# Nanobody substitutions against a MIP18 family-like protein

The target is a MIP18 family-like domain-containing protein from Acidimicrobiaceae.

Target sequence: MVEETAKKEILDLAWSALRGVIDPELALDIVALGLIYRMEFVEDRLECDMTLTTLGCPVSESMPIQVQEVLERCCSTEVEVKLVWSPPWGVEMIDPVSAKALGLRR

Starting nanobody, numbered sequentially: QVQLQESGGGLVQAGGSLRLSCAASGNTSSINAMGWYRQAPGKERELVASILGSFLTDYADSVKGRFTISRDNAKNTVYLQMNSLKPEDTAVYYCAAINTADLRGGDDFETGYKYWGQGTQVTVSS

All structures and outcomes here are computed predictions, not laboratory measurements.

## Candidate 1: p.Thr111Asp and p.Gly112Ala

What do an acid and an extra methyl group do in the binder's CDR3?

Result: Predicted affinity is essentially unchanged, and the starting design remains the current lead. Ala112 rests against target Ala101, whereas Gly112 makes a backbone hydrogen bond there, and Asp111 finds no lasting partner. New packing elsewhere, on target Val97 and Leu104, may offset the lost bond.

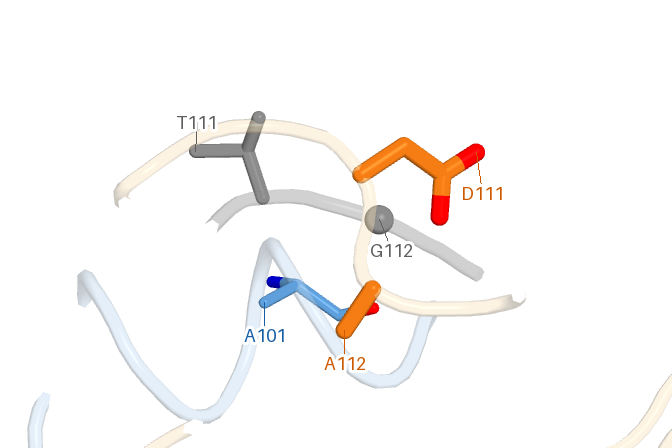
Substitutions p.Thr111Asp and p.Gly112Ala by target Ala101, with old side chains gray, new ones orange and target residues blue. The close-ups each come from a single predicted structure, whose polar contacts are dashed; the text goes by what most predictions agree on, which may be fewer bonds.

## Candidate 2: p.Met34Val and p.Ile98Val

Do smaller hydrophobic residues in CDR1 and CDR3 matter?

Result: The pair is predicted to bind more tightly and is carried forward. Ile98 only grazes target Leu102, and neither valine makes lasting contact. Binder Asp58 gains packing on target Leu104, but the contacts offer little explanation.

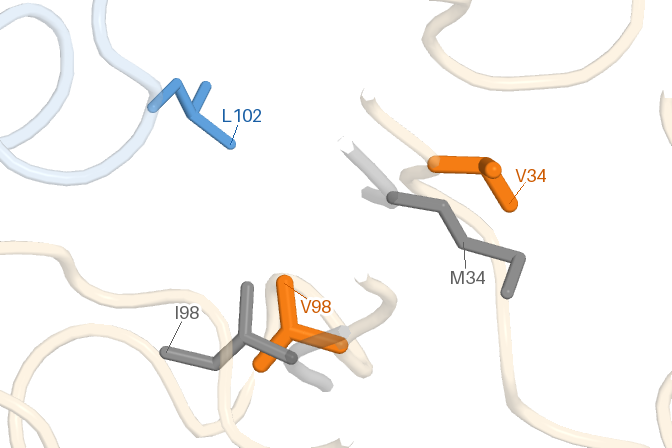
Substitutions p.Met34Val and p.Ile98Val, with target Leu102.

## Candidate 3: p.Leu52Met and p.Thr111Gly

How do more flexible residues fare in CDR2 and CDR3?

Result: Predicted affinity decreases. In the current lead, Leu52 lies against target Leu102, while Thr111 brushes target Ala101. The candidate cannot be placed reliably, so disturbed leucine packing is only a possible cause.

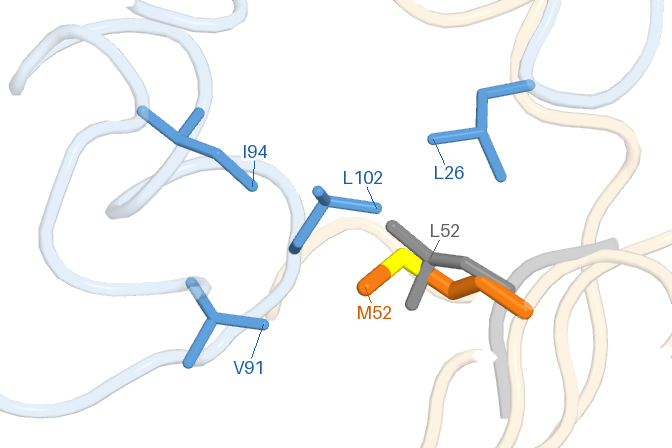
Substitution p.Leu52Met among target Leu26, Val91, Ile94 and Leu102.

## Candidate 4: p.Gly53Glu and p.Ser54Asp

What follows from two adjacent acids in CDR2?

Result: They are predicted to destabilize the complex greatly. Binder Ser54 hydrogen-bonds to target Glu25, with Gly53 close by. No dependable structure emerges for the candidate, but the acids plausibly repel that glutamate.

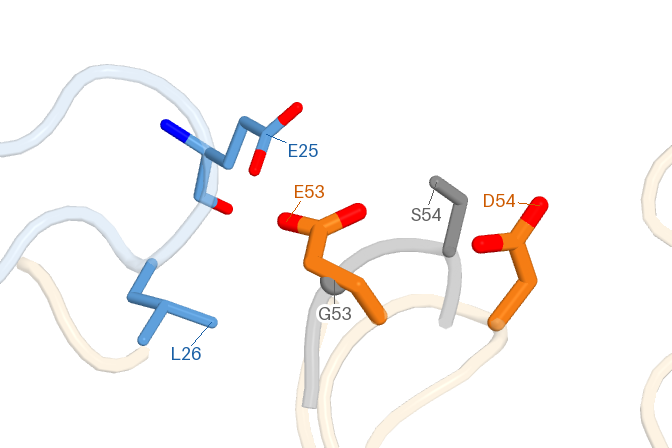
Substitutions p.Gly53Glu and p.Ser54Asp beside target Glu25 and Leu26.

## Candidate 5: p.Ser50Lys and p.Leu56Pro

How does CDR2 respond to lysine and proline?

Result: This candidate comes out far behind in the prediction, with its position uncertain. Binder Leu56 covers hydrophobic target residues Leu26, Trp89 and Val91. Proline may sacrifice that packing and bend the loop, while lysine may crowd the spot where Ser50 skims target Leu104.

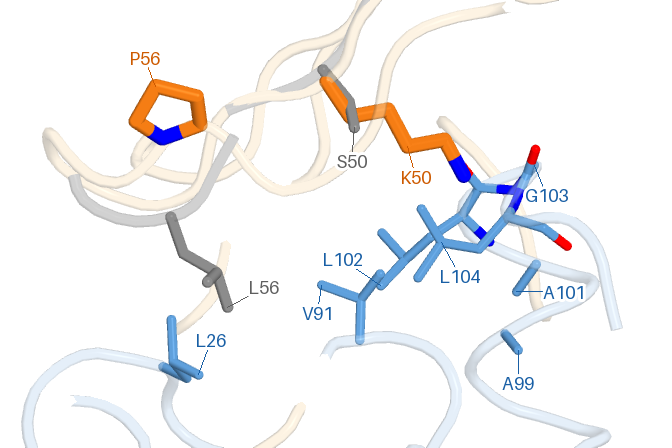
Substitutions p.Ser50Lys and p.Leu56Pro laid onto the earlier pose, near target Leu26, Val91 and Leu104.

## Candidate 6: p.Phe55Leu and p.Asp58Glu

What if CDR2 trades a ring for leucine and lengthens an acid?

Result: Weaker binding is predicted. Phe55 presses against target Glu25 and Thr54, whereas Leu55 hardly reaches the glutamate. Glu58 keeps the same target partners, Val91 and Leu104, so the missing ring is the likelier cause.

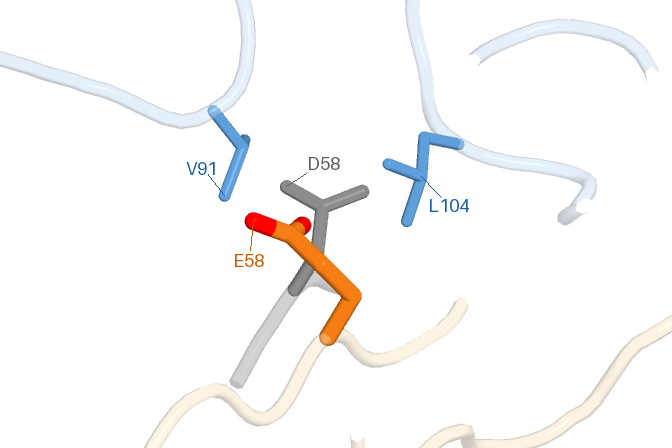
Substitution p.Asp58Glu with target Val91 and Leu104.

## Candidate 7: p.Asp58Asn

What happens when this CDR2 acid becomes an amide?

Result: Predicted affinity increases, and Asn58 joins the current lead. It keeps contact with target Leu104 but leaves Val91. Elsewhere, binder Asn32 gains a hydrogen bond to the target's Glu25 backbone, and Leu56 loses target Leu26. A neutral amide is probably easier than a charge to bury against this nonpolar surface.

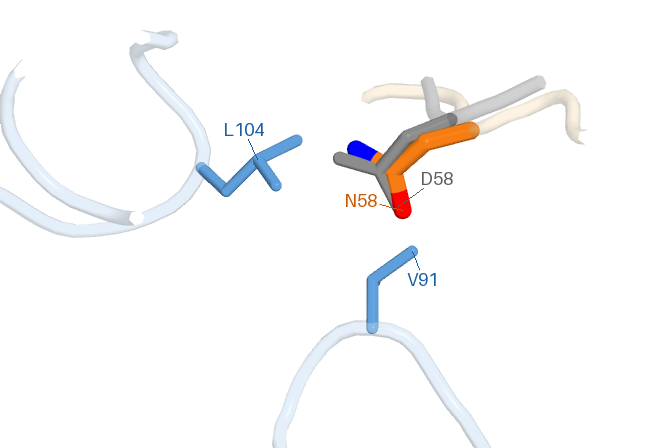
Substitution p.Asp58Asn with target Val91 and Leu104.

## Candidate 8: p.Thr100Leu and p.Asp107Tyr

How does a more hydrophobic CDR3 fare?

Result: It is predicted to bind much more tightly, and both substitutions are kept. Leu100 gives up threonine's hydrogen bond to the target's Leu26 backbone but extends its packing from target Leu28 to Ser98 and Leu102 as well. Tyr107 reaches target Val97, whereas Asp107 has no steady partner.

The binder shifts: Asn32 and Ser50 now bond to the target backbone at Ala27 and Leu102, respectively, while backbone bonds involving target Glu25 and packing on Gly103 are lost. Greater hydrophobic burial probably helps, though neither substitution is tested alone.

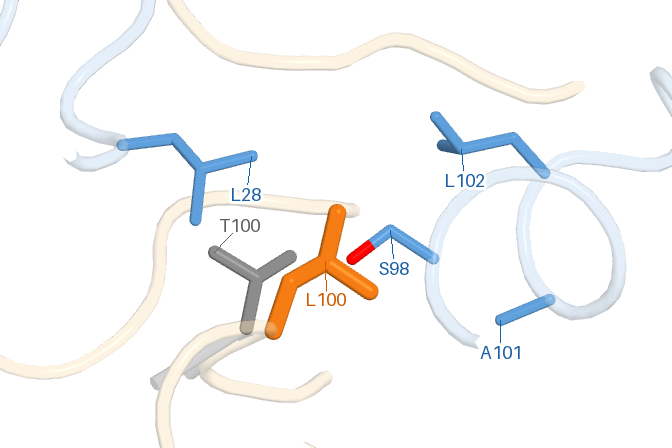
Substitution p.Thr100Leu, the old binder laid onto the new pose, with target Leu28, Ser98 and Leu102.

## Candidate 9: p.Asn32Met and p.Leu56Asp

What do methionine in CDR1 and aspartate in CDR2 bring?

Result: Predicted affinity decreases sharply, and no trustworthy arrangement emerges. Methionine lacks the amide of Asn32, which bonds to the target's Ala27 backbone. Aspartate would put charge where Leu56 meets target Leu26 and Val91. Either could be costly.

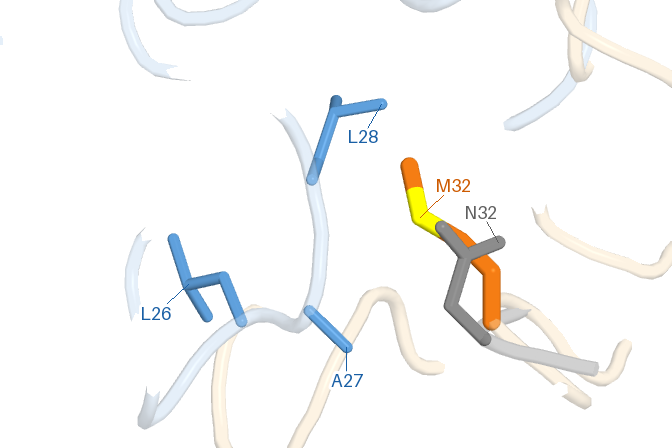
Substitution p.Asn32Met laid onto the earlier pose, with target Leu26, Ala27 and Leu28.

## Candidate 10: p.Asn58Asp and p.Leu100Thr

What if two starting residues return while binder Tyr107 stays?

Result: The candidate falls far behind in the prediction. Asp58 lacks the bonds that Asn58 now makes to the target backbone at Leu102 and Gly103. Thr100 regains its bond to target Leu26 but loses Ser98, and the shifted binder drops its Asn32 and Ser50 bonds. Tyr107 apparently cannot compensate.

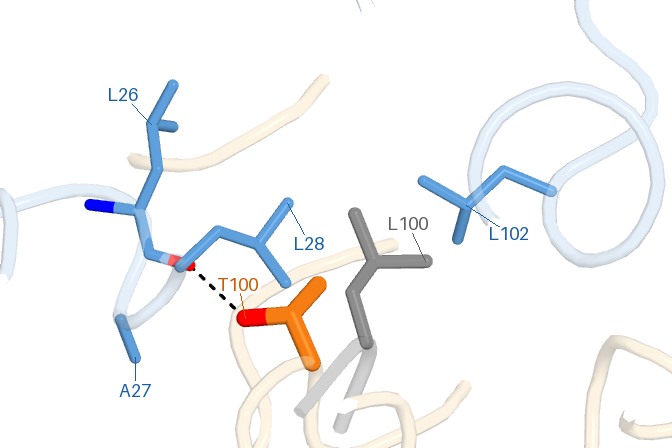
Substitution p.Leu100Thr, the old binder laid onto the new pose, with target Leu26, Leu28 and Leu102.

## Candidate 11: p.Leu52Asp

How does a charge compare with this CDR2 leucine?

Result: It is predicted to bind far more weakly. Leu52 nestles against target Leu26 and Leu102. With Asp52 the binder sits differently, placing the acid against target Leu28 and Leu102 and near Asp29. Charge burial and repulsion probably both contribute.

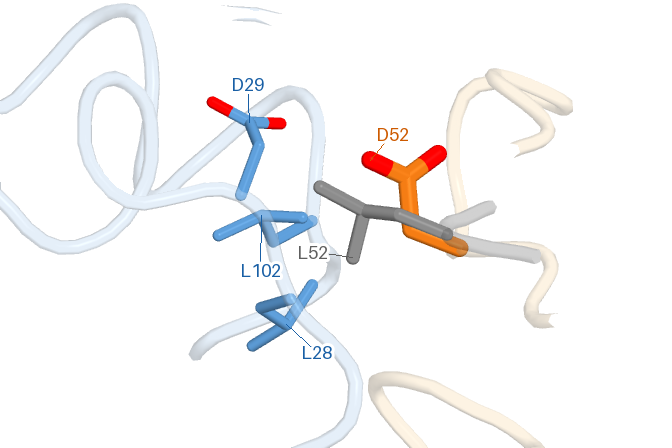
Substitution p.Leu52Asp, the old binder laid onto the new pose, with target Leu28, Asp29 and Leu102.

## Candidate 12: p.Phe55Trp and p.Gly105Asp

What comes of a larger CDR2 ring and a CDR3 acid?

Result: The pair is predicted to stabilize the complex and enters the current lead. Trp55 retains packing on target Glu25 and Leu26, reaches Thr53 and hydrogen-bonds to Glu25, which a phenyl ring cannot do. Binder Leu52 also picks up target Leu28. Position 105 has no lasting contact before or after, making tryptophan the likelier, though unproven, contributor.

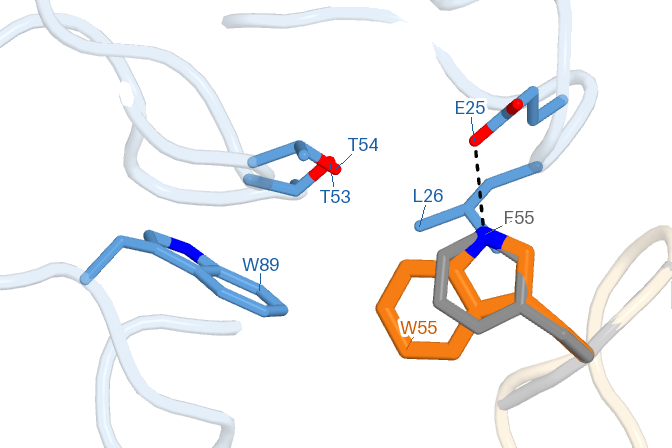
Substitution p.Phe55Trp with target Glu25, Leu26 and Thr53.

## Candidate 13: p.Asn58Trp and p.Leu100Phe

How do aromatics fare at these CDR2 and CDR3 positions?

Result: They come out behind in the prediction. Trp58 keeps the backbone bond to target Gly103 but loses the one to Leu102. The rings add packing on target Gly103 and Ala101, suggesting that extra contact need not mean better fit.

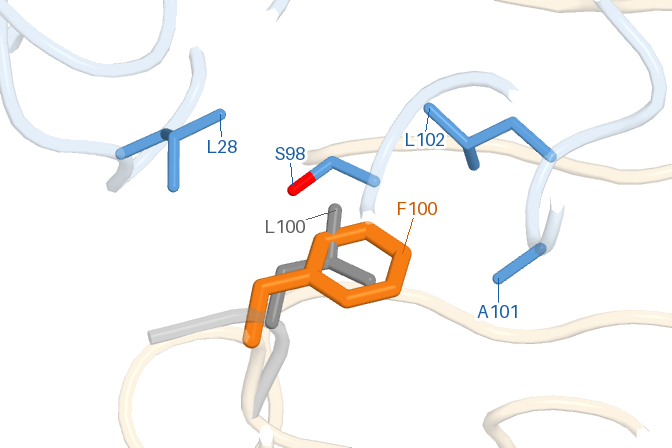
Substitution p.Leu100Phe with target Leu28, Ser98, Ala101 and Leu102.

## Candidate 14: p.Asn32Ile and p.Arg104Trp

What if two polar residues in CDR1 and CDR3 turn hydrophobic?

Result: Much weaker binding is predicted, with no reliable placement. Binder Arg104 forms a salt bridge with target Asp29, despite lying against the target's like-charged Arg19. Tryptophan cannot form that bridge, and isoleucine probably forfeits Asn32's bond to target Ala27.

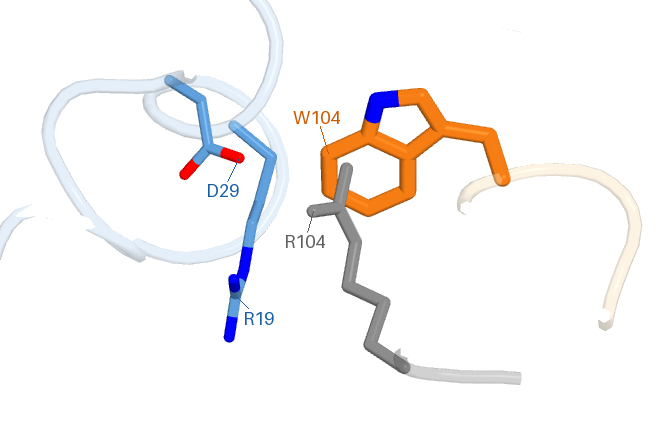
Substitution p.Arg104Trp laid onto the earlier pose, with target Arg19 and Asp29.

## Candidate 15: p.Leu52Ile and p.Gly112Tyr

What do altered branching in CDR2 and a ring in CDR3 do?

Result: Predicted affinity decreases. Ile52 keeps target Leu26, Leu28 and Leu102 as partners. Tyr112 spreads over target Val97, Lys100 and Ala101, whereas glycine merely brushes Ala101. These contacts do not explain the decline.

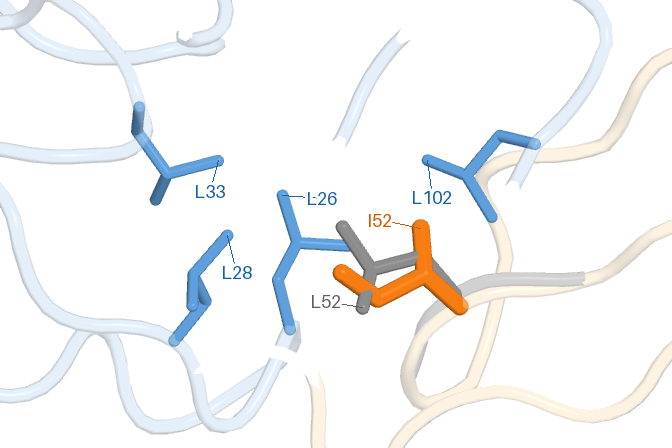
Substitution p.Leu52Ile among target Leu26, Leu28, Leu33 and Leu102.

## Candidate 16: p.Leu100Tyr and p.Gly112Leu

How does CDR3 respond to two larger side chains?

Result: They are predicted to destabilize the complex substantially. Tyr100 leaves target Ser98 and Leu102 and hydrogen-bonds to Asp29, while Leu112 meets target Val97, Lys100 and Ala101. The binder shifts and Arg104 loses its salt bridge, perhaps because tyrosine competes for the same acid.

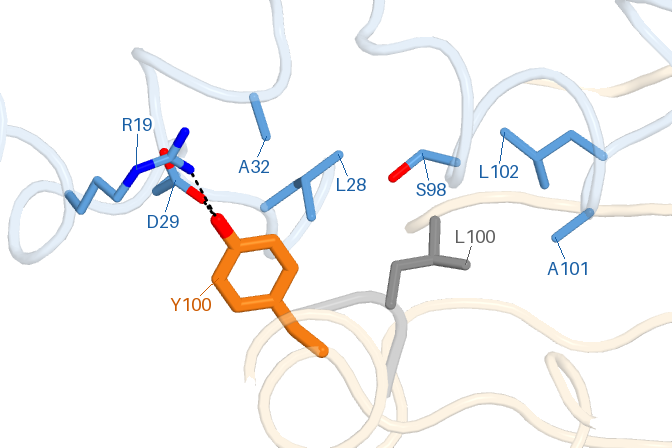
Substitution p.Leu100Tyr with target Leu28, Asp29, Ser98 and Leu102.

## Candidate 17: p.Gly53Asn

What happens when this CDR2 glycine gains a side chain?

Result: The candidate is predicted to bind more weakly. Where glycine makes only glancing contact, Asn53 bonds to the target's Glu25 backbone and touches Leu26 and Ala27. However, binder Ser54 and Trp55 lose their hydrogen bonds to Glu25. Glycine probably gives these neighbours room to engage.

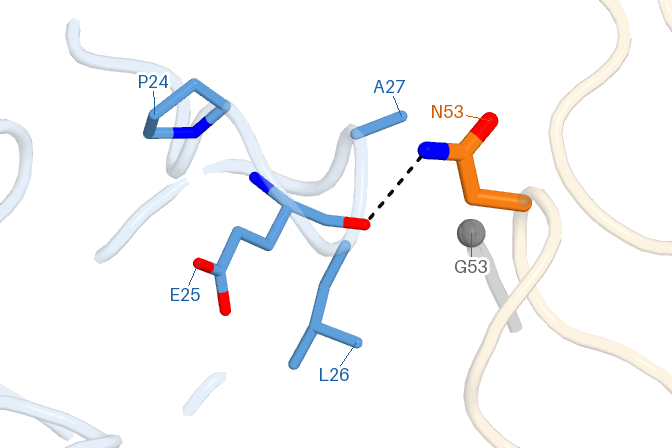
Substitution p.Gly53Asn with target Glu25, Leu26 and Ala27.

## The final design

Candidate 12 is the best overall, far ahead of the start in the prediction. It carries p.Met34Val, p.Phe55Trp, p.Asp58Asn, p.Ile98Val, p.Thr100Leu, p.Gly105Asp and p.Asp107Tyr, and its interface is modelled with confidence.

Final sequence: QVQLQESGGGLVQAGGSLRLSCAASGNTSSINAVGWYRQAPGKERELVASILGSWLTNYADSVKGRFTISRDNAKNTVYLQMNSLKPEDTAVYYCAAVNLADLRDGYDFETGYKYWGQGTQVTVSS

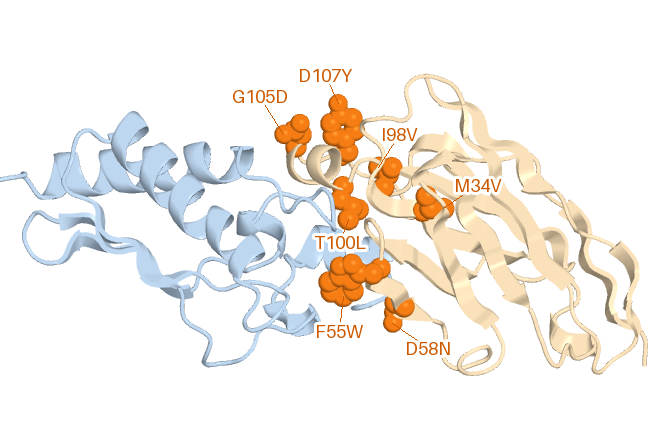
The final complex, with the target pale blue, the binder pale orange and substituted side chains as orange spheres.

## What this target wants

The predictions favor leucines at binder positions 52, 56 and 100, covering the target's hydrophobic Leu26, Leu28, Val91 and Leu102. Around them, they favor small, neutral residues that bond to the target backbone: Asn32, Ser50, Ser54 and Asn58. Binder Trp55 engages target Glu25, apparently helped by glycine at 53, and binder Arg104 pairs with target Asp29.

Single substitutions argue against aspartate at 52 or 58 and asparagine at 53. Paired substitutions, where blame is less certain, argue against acids at 53, 54 or 56, proline at 56, hydrophobic replacements at 32 or 104, aromatics at 58 or 100, and bulk at 112.